Our target was a STAS/SEC14 domain-containing protein from Hymenobacter, possibly just one domain of it: MPHLSFLQIDYRPGPGLLIGRWLRAVTEGELYASYPALLETALAHGCRYWLLDARRRLNVEVAITPWLLNDFAPRLGQHLGGRVFLAYLVAPIQMTDAVPADKVIPPQVYFDGKSCLMQRFIDEDAALAWLQQHQALAATKG

We started from this 64-residue minibinder: PTLKEEAYEVYDFSKAMLDAHDAGEKTLDEIKAAFEEEAKGYESPRIKELLKELFKTVKSIVTQ

Co-folded model of the target and the binder:
Amino acid sequence: MPHLSFLQIDYRPGPGLLIGRWLRAVTEGELYASYPALLETALAHGCRYWLLDARRRLNVEVAITPWLLNDFAPRLGQHLGGRVFLAYLVAPIQMTDAVPADKVIPPQVYFDGKSCLMQRFIDEDAALAWLQQHQALAATKG
Amino acid sequence: PTLKEEAYEVYDFSKAMLDAHDAGEKTLDEIKAAFEEEAKGYESPRIKELLKELFKTVKSIVTQ
């Protein structure tokens, strides 16, 4: 597994979470490389619940989003055997209405019927609670 | 300056504070005071609120 000095990847078996934290601003190429590395760890543990901390990445670069939404994300469910949940921790600049909404992240209705659901959070506890809620729903057949 | 320009100014400020903490140049208490002083330079309530959220984010990162 290639080591990516800019991306810390951990699996927490207790809560069953993959945690990826970008440690600095990254190039487009580094961002493209991040997702296969995350997937490799997710496959090793069968993990469909990812916390992705992009707060230190600070600059939202939209160049890879079509690839992420239209190529990478649709294949996650097939690889991992079920719906996959990506909770992004983002800096407040990415969610303030002082900056016109970036059209990179679709509204939540976009994800209806998709095998990968993505949501943004400013608060890490809220992101973790959202992931745990979906784990609980899966366990109840609900 | 436009609201968007001010938003990016305070974003850049918050990044500099995080970098200063990472370098051991400022403590969290010094950063809190710097955020409070920075907020005085803006009239917009929306920019002042953004600065509060940015400080909470910096605090969360450095204390995790």
């Amino acid at each position: 597994m290639p080591h990516l000095s800019f991306l810390q990847i951990d699996y927490r078996p207790g809560p069953g979470l993959l945690i990826g934290r970008w440690l600095r601003a990254v190039t487009e190429g580094e961002l493209y490389a991040s997702y296969p590395a995350l997937l490799e760890t997710a496959l090793a543990h069968g993990c469909r619940y990812w916390l992705l901390d992009a707060r230190r990445r600070l600059n939202v670069e939209v160049a890879i989003t079509p690839w992420l939404l239209n190529d990478f994300a649709p294949r996650l469910g097939q690889h991992l055997g079920g719906r996959v949940f990506l909770a992004y921790l983002v800096a407040p600049i990415q969610m303030t209405d002082a900056v016109p909404a970036d059209k990179v992240i679709p509204p939540q209705v976009y994800f209806d019927g998709k095998s990968c659901l993505m949501q943004r959070f400013i608060d890490e506890d809220a992101a973790l609670a959202w992931l745990q809620q979906h784990q609980a729903l899966a366990a109840t057949k609900g | 300056p436009t609201l968007k320009e001010e938003a990016y100014e305070v974003y850049d400020f918050s990044k500099a504070m995080l970098d200063a903490h990472d370098a051991g140049e400022k403590t969290l208490d010094e950063i809190k005071a710097a955020f409070e002083e920075e907020a005085k330079g803006y009239e917009s309530p929306r920019i002042k609120e953004l600065l509060k959220e940015l400080f909470k984010t910096v605090k969360s990162i450095v204390t995790q």

Let's begin with the site, which lay mostly on target loops. On one side, the target's Pro92, Ile93, Thr96, Ala98 and Val99 offered a largely nonpolar surface. On the other, its Arg21, Arg55 and Arg56 offered positive charge, with Leu58 close by. The binder met both through helices 1 and 3.

Nothing here was measured: every structure and every effect on binding was computed. Each candidate carried changes to the best binder so far, which I'll call the reference.

## Candidate 1: Thr57 to Glu

In terms of predicted binding, Thr57 to Glu was a large step backward from the reference. On helix 3, the threonine had rested against the target's Arg55 and Pro92. You might expect glutamate to suit an arginine, but no reliable bound structure emerged. Perhaps a longer, charged side chain fitted poorly beside the proline.

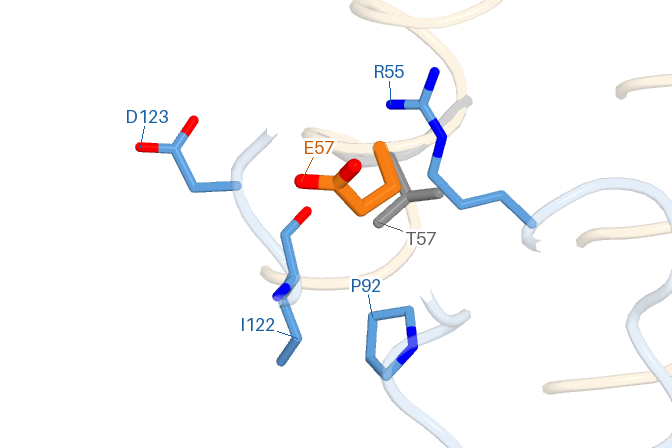
Thr57 to Glu, overlaid on the reference pose, with the old side chain gray, the new one orange, and target Arg55, Pro92 and Ile122 blue. Only one of the repeated predictions is pictured each time, with dashes for its possible hydrogen bonds; the discussion ignores those that don't recur across predictions.

## Candidate 2: Ser60 to Arg

With Ser60 to Arg installed, the binder was predicted to be far inferior. This helix 3 serine had hydrogen-bonded to the target's Arg55. The new arrangement was uncertain, but arginine plausibly traded that bond for repulsion between like charges.

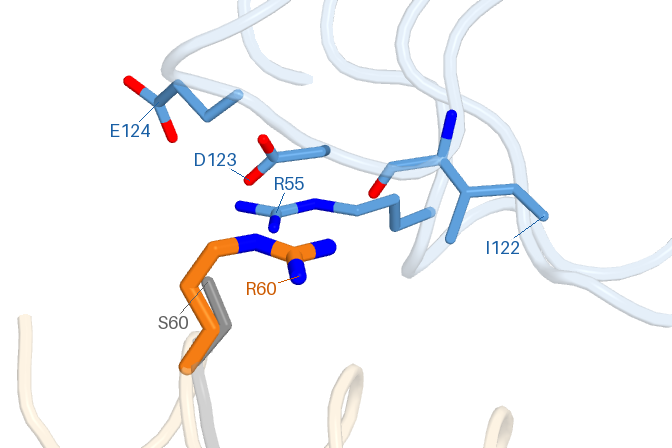
Ser60 to Arg, overlaid on the reference pose near target Arg55, Asp123 and Glu124.

## Candidate 3: Thr57 to Tyr

Thr57 to Tyr seemed to hurt modelled binding, though less than glutamate had. Again the binder could not be placed with confidence. Taken together, the two suggested limited room against the target's Arg55 and Pro92.

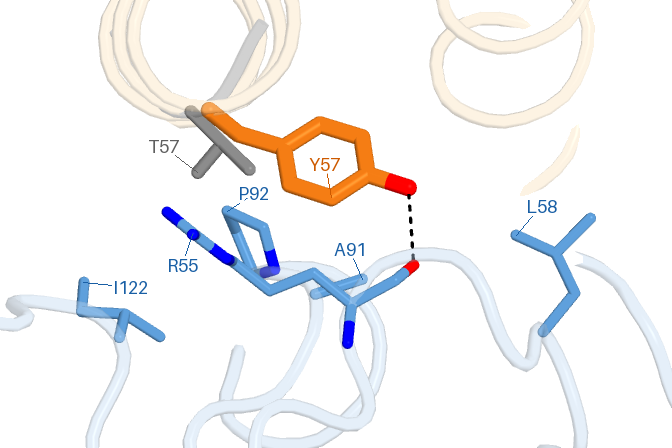
Thr57 to Tyr beside target Arg55, Ala91 and Pro92.

## Candidate 4: Tyr8 to Phe

The prediction classed Tyr8 to Phe as strongly affinity-reducing. This helix 1 tyrosine had lain against the target's Ile93 and Val99. Phenylalanine removed only the hydroxyl, yet left no dependable pose, and the starting contacts did not explain why.

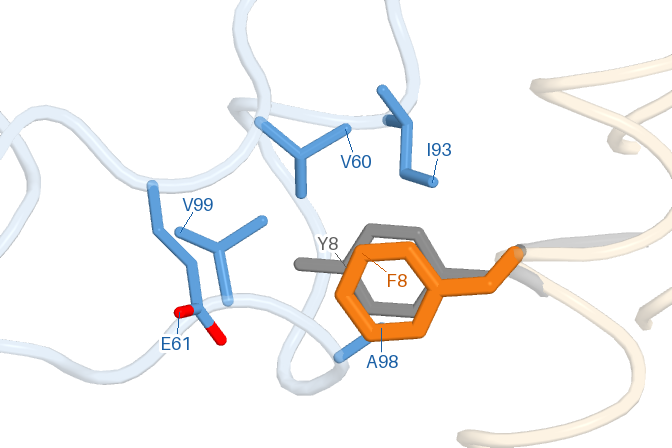
Tyr8 to Phe among target Glu61, Ile93 and Val99.

## Candidate 5: Ile61 to Trp

Checked in silico, Ile61 to Trp looked like a downgrade. Near the end of helix 3, isoleucine had leaned on the target's Arg55. The broad indole ring may have been too bulky there, although its position remained unclear.

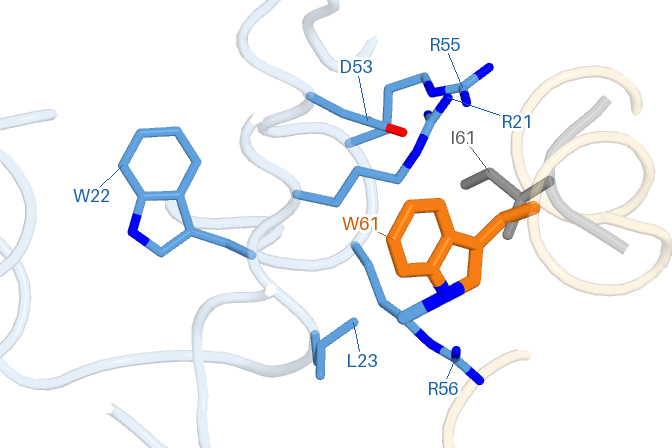
Ile61 to Trp near target Arg21, Arg55 and Arg56.

## Candidate 6: Asp22 to His

For computed binding, Asp22 to His was a major setback. The aspartate on helix 1 had formed a salt bridge with the target's Arg56. Histidine offered no negative charge, which probably explained why no convincing complex appeared.

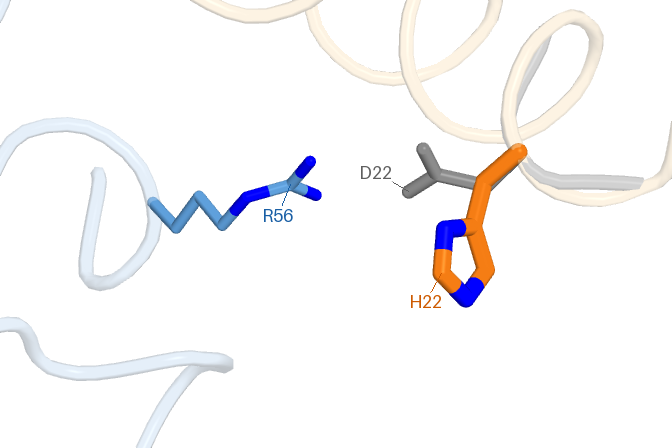
Asp22 to His, superimposed on the reference pose beside target Arg56.

## Candidate 7: Lys15 to Trp

Carrying Lys15 to Trp, the design was expected to bind much more weakly. This helix 1 lysine had only grazed the target's Leu58, so lost contact hardly accounted for it. Crowding was possible, but there was no trustworthy structure to show it.

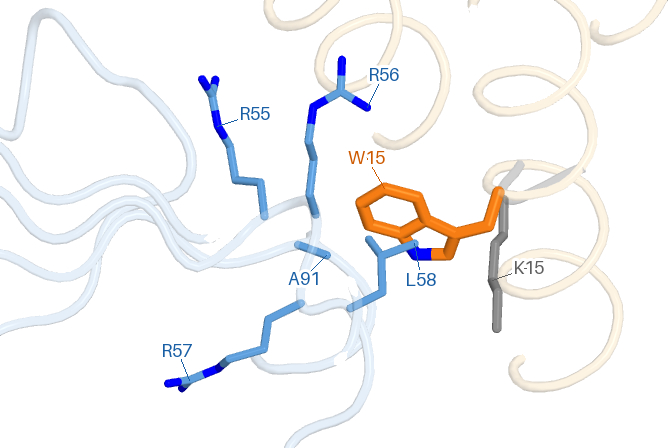
Lys15 to Trp, superimposed on the reference pose near target Arg56, Arg57 and Leu58.

## Candidate 8: Leu3 to Gln and Leu18 to Phe

Together, Leu3 to Gln and Leu18 to Phe seemed to hurt predicted binding badly. On helix 1, Leu3 had touched the target's Ala98, and Leu18 the target's Arg56. One change added polarity and the other bulk; with the pose unresolved, either or both could have been responsible.

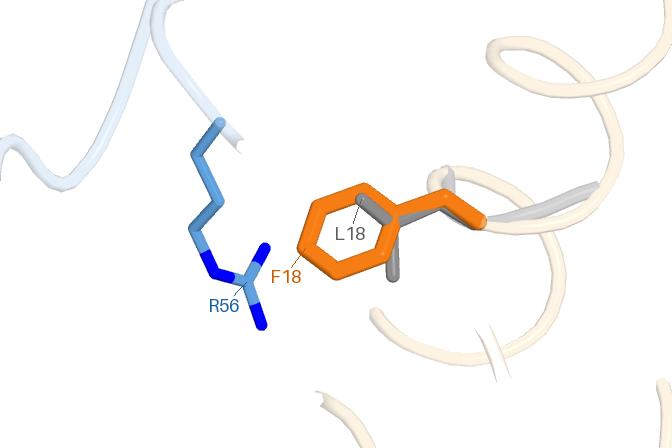
Leu18 to Phe, overlaid on the reference pose beside target Arg56.

## Candidate 9: Leu54 to Tyr

Leu54 to Tyr was computed to be strongly affinity-enhancing. From helix 3, leucine had reached just the target's Pro92. Tyrosine spread across target Ala91, Pro92 and Ile93 and hydrogen-bonded to the backbone of that isoleucine. Aromatic rings sit well against proline, so broader packing and a polar anchor probably both contributed. This became the reference.

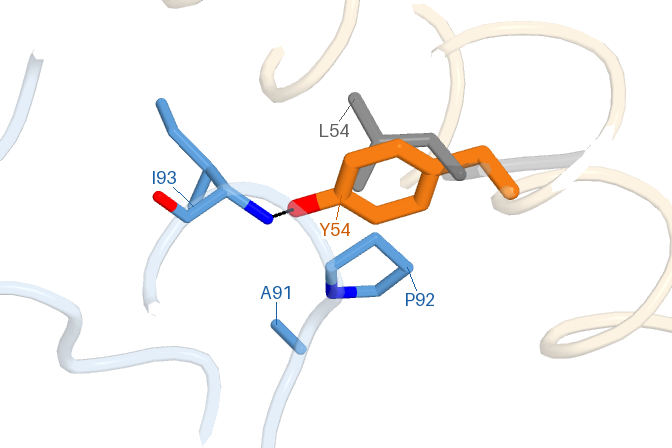
Leu54 to Tyr with target Ala91, Pro92 and Ile93.

## Candidate 10: Leu3 to Phe

On the computer, Leu3 to Phe looked like an upgrade. In the new reference, Leu3 had made no consistent contact, whereas phenylalanine settled against the target's Thr96 and Ala98. The larger nonpolar side chain apparently closed a gap to that loop. It was carried forward with Tyr54.

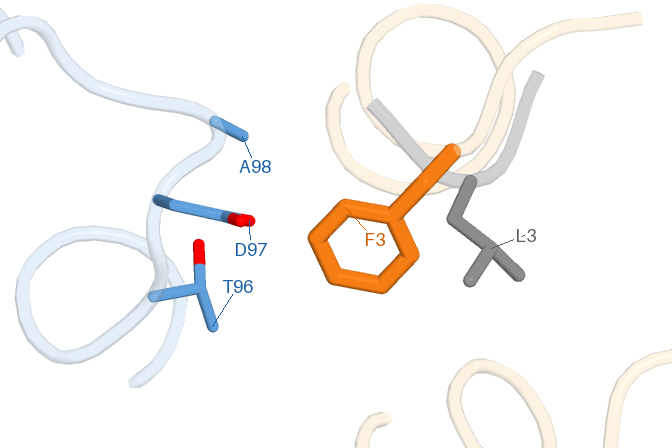
Leu3 to Phe with target Thr96, Asp97 and Ala98.

## Candidate 11: Tyr11 to Val

In terms of modelled binding, Tyr11 to Val was neither a gain nor a loss. This helix 1 ring had covered the target's Leu58, Val60 and Ile93. Valine kept only Ile93, and the binder's Glu53 also lost touch with target Ile122. Those contacts seemed dispensable, but the reference stayed as it was.

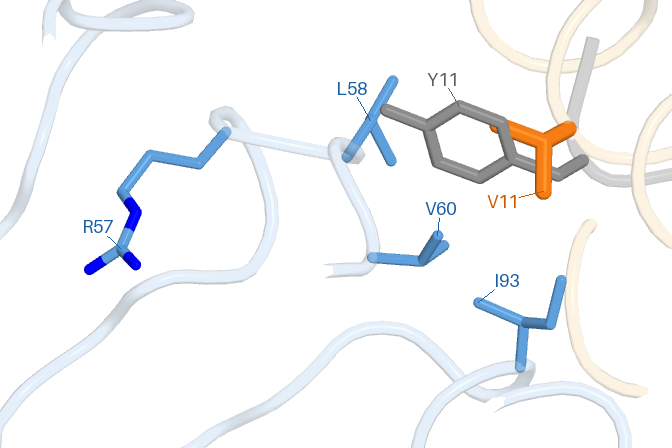
Tyr11 to Val near target Leu58, Val60 and Ile93.

## Candidate 12: Asp22 to Glu

With Asp22 to Glu in place, the prediction was a far poorer binder. The charge survived, yet no reliable pose preserved the salt bridge to the target's Arg56. Alongside the histidine result, this suggested that aspartate's short reach mattered as well as its charge.

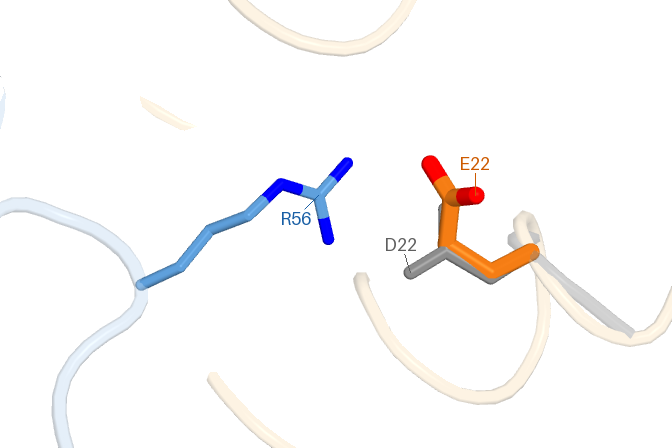
Asp22 to Glu, overlaid on the reference pose beside target Arg56.

## Candidate 13: Lys15 to Glu and Thr57 to Ser

Pairing Lys15 to Glu with Thr57 to Ser seemed not to matter for predicted binding. Lys15 by now rested on the target's Leu58, while glutamate merely brushed target Arg55 and Arg56. Serine held on to the target's Pro92 but let go of Arg55.

Elsewhere, binder Asp19 gained a salt bridge to target Arg56, and binder Gln64 settled against target Arg21. The binder's Tyr8 and Tyr11 both left target Val60, and Tyr8 lost a hydrogen bond to target Glu61. Gains and losses may have cancelled, and the pair was not kept.

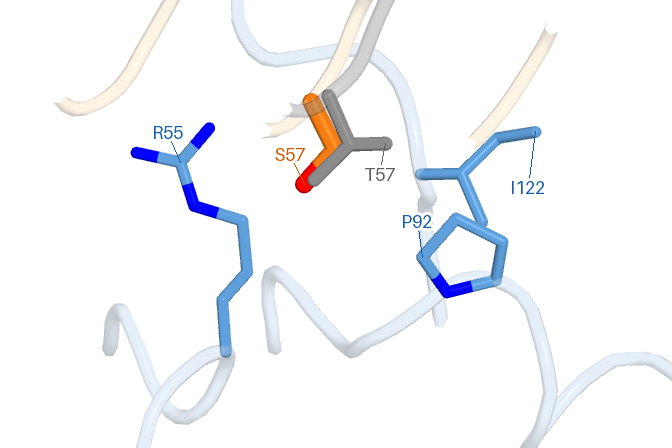
Thr57 to Ser with target Arg55, Pro92 and Ile122.

## Candidate 14: Arg46 to Trp and Glu53 to Trp

Arg46 to Trp with Glu53 to Trp was classed as sharply affinity-reducing in the prediction. On helix 3, Arg46 had formed a salt bridge with target Asp97, and Glu53 had lain against target Pro92 and Ile122. No clear binding arrangement remained. The lost charge pair or the added bulk could have been the cause, but neither change was tried alone.

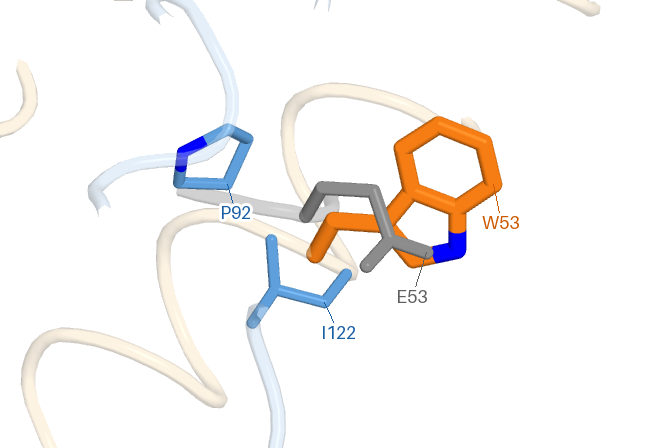
Glu53 to Trp beside target Pro92 and Ile122.

## Candidate 15: Tyr11 to Ala and Lys15 to Glu

Examined in silico, Tyr11 to Ala with Lys15 to Glu looked like an upgrade. Alanine only skimmed the target's Leu58 and Ile93, while glutamate maintained lysine's contact with Leu58. The binder's Tyr8 lost its packing against target Val60 and its hydrogen bond to target Glu61.

So the contacts did not explain the gain. A negative charge may have suited the target's arginine-rich loop, but we could not credit either change separately. Both entered the reference.

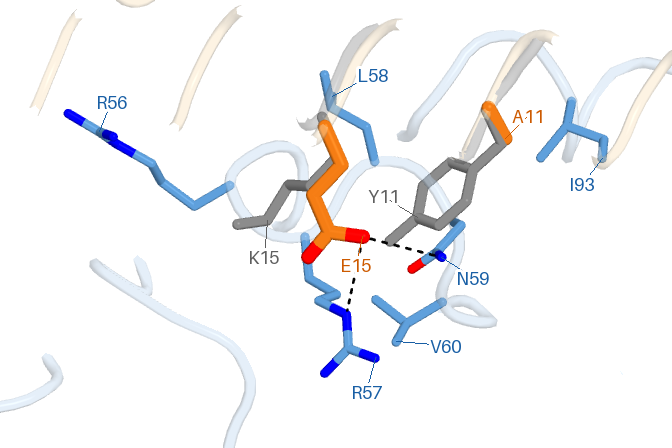
Tyr11 to Ala and Lys15 to Glu near target Arg56, Arg57, Leu58 and Ile93.

## Candidate 16: Lys4 to Val and Leu50 to Ala

For expected binding, Lys4 to Val with Leu50 to Ala was a long step backward. Lys4 on helix 1 had met the target's Ala98, and Leu50 on helix 3 the target's Pro92. Shorter side chains may have left that surface uncovered, though the pose was uncertain and their effects could not be separated.

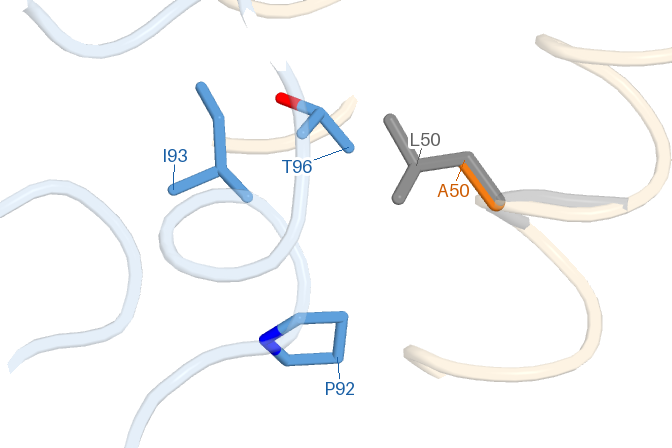
Leu50 to Ala, superimposed on the reference pose near target Pro92, Ile93 and Thr96.

## What this target wanted

The best of the series was candidate 15, combining Leu3 to Phe, Tyr11 to Ala, Lys15 to Glu and Leu54 to Tyr. Its interface was confidently modelled, and it was predicted to bind far better than the start.

Here is its sequence: PTFKEEAYEVADFSEAMLDAHDAGEKTLDEIKAAFEEEAKGYESPRIKELLKEYFKTVKSIVTQ

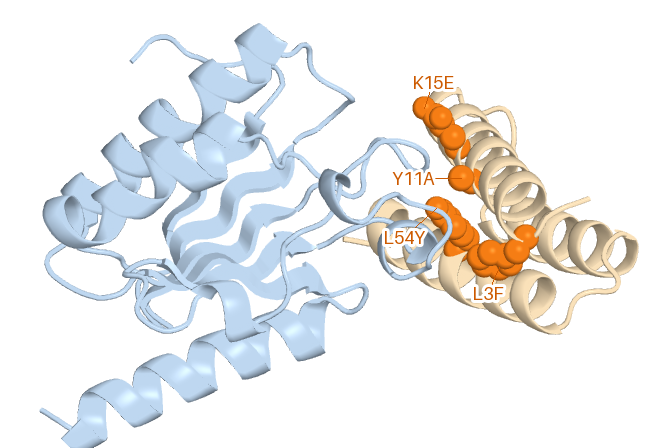
The whole final complex, with the target pale blue, the binder pale orange and side chains that differ from the start as orange spheres.

So what should you take away? The predictions favored aromatic side chains against the target's stretch from Ala91 to Ala98: above all binder Tyr54, with its backbone hydrogen bond, and then Phe3. Around them, they favored keeping Tyr8 with its hydroxyl and, on the weaker evidence of paired changes, Lys4, Arg46, Leu50 and Glu53.

Facing the target's arginines, they favored a short acid at binder position 22, small hydroxyl-bearing residues at 57 and 60, and aliphatic packing at 61 and possibly 18. Position 11 needed no ring, and alanine there did well together with glutamate at 15. They argued against large aromatics at 15, 57 and 61, glutamate at 57, arginine at 60, and even the modest lengthening of Asp22 to Glu.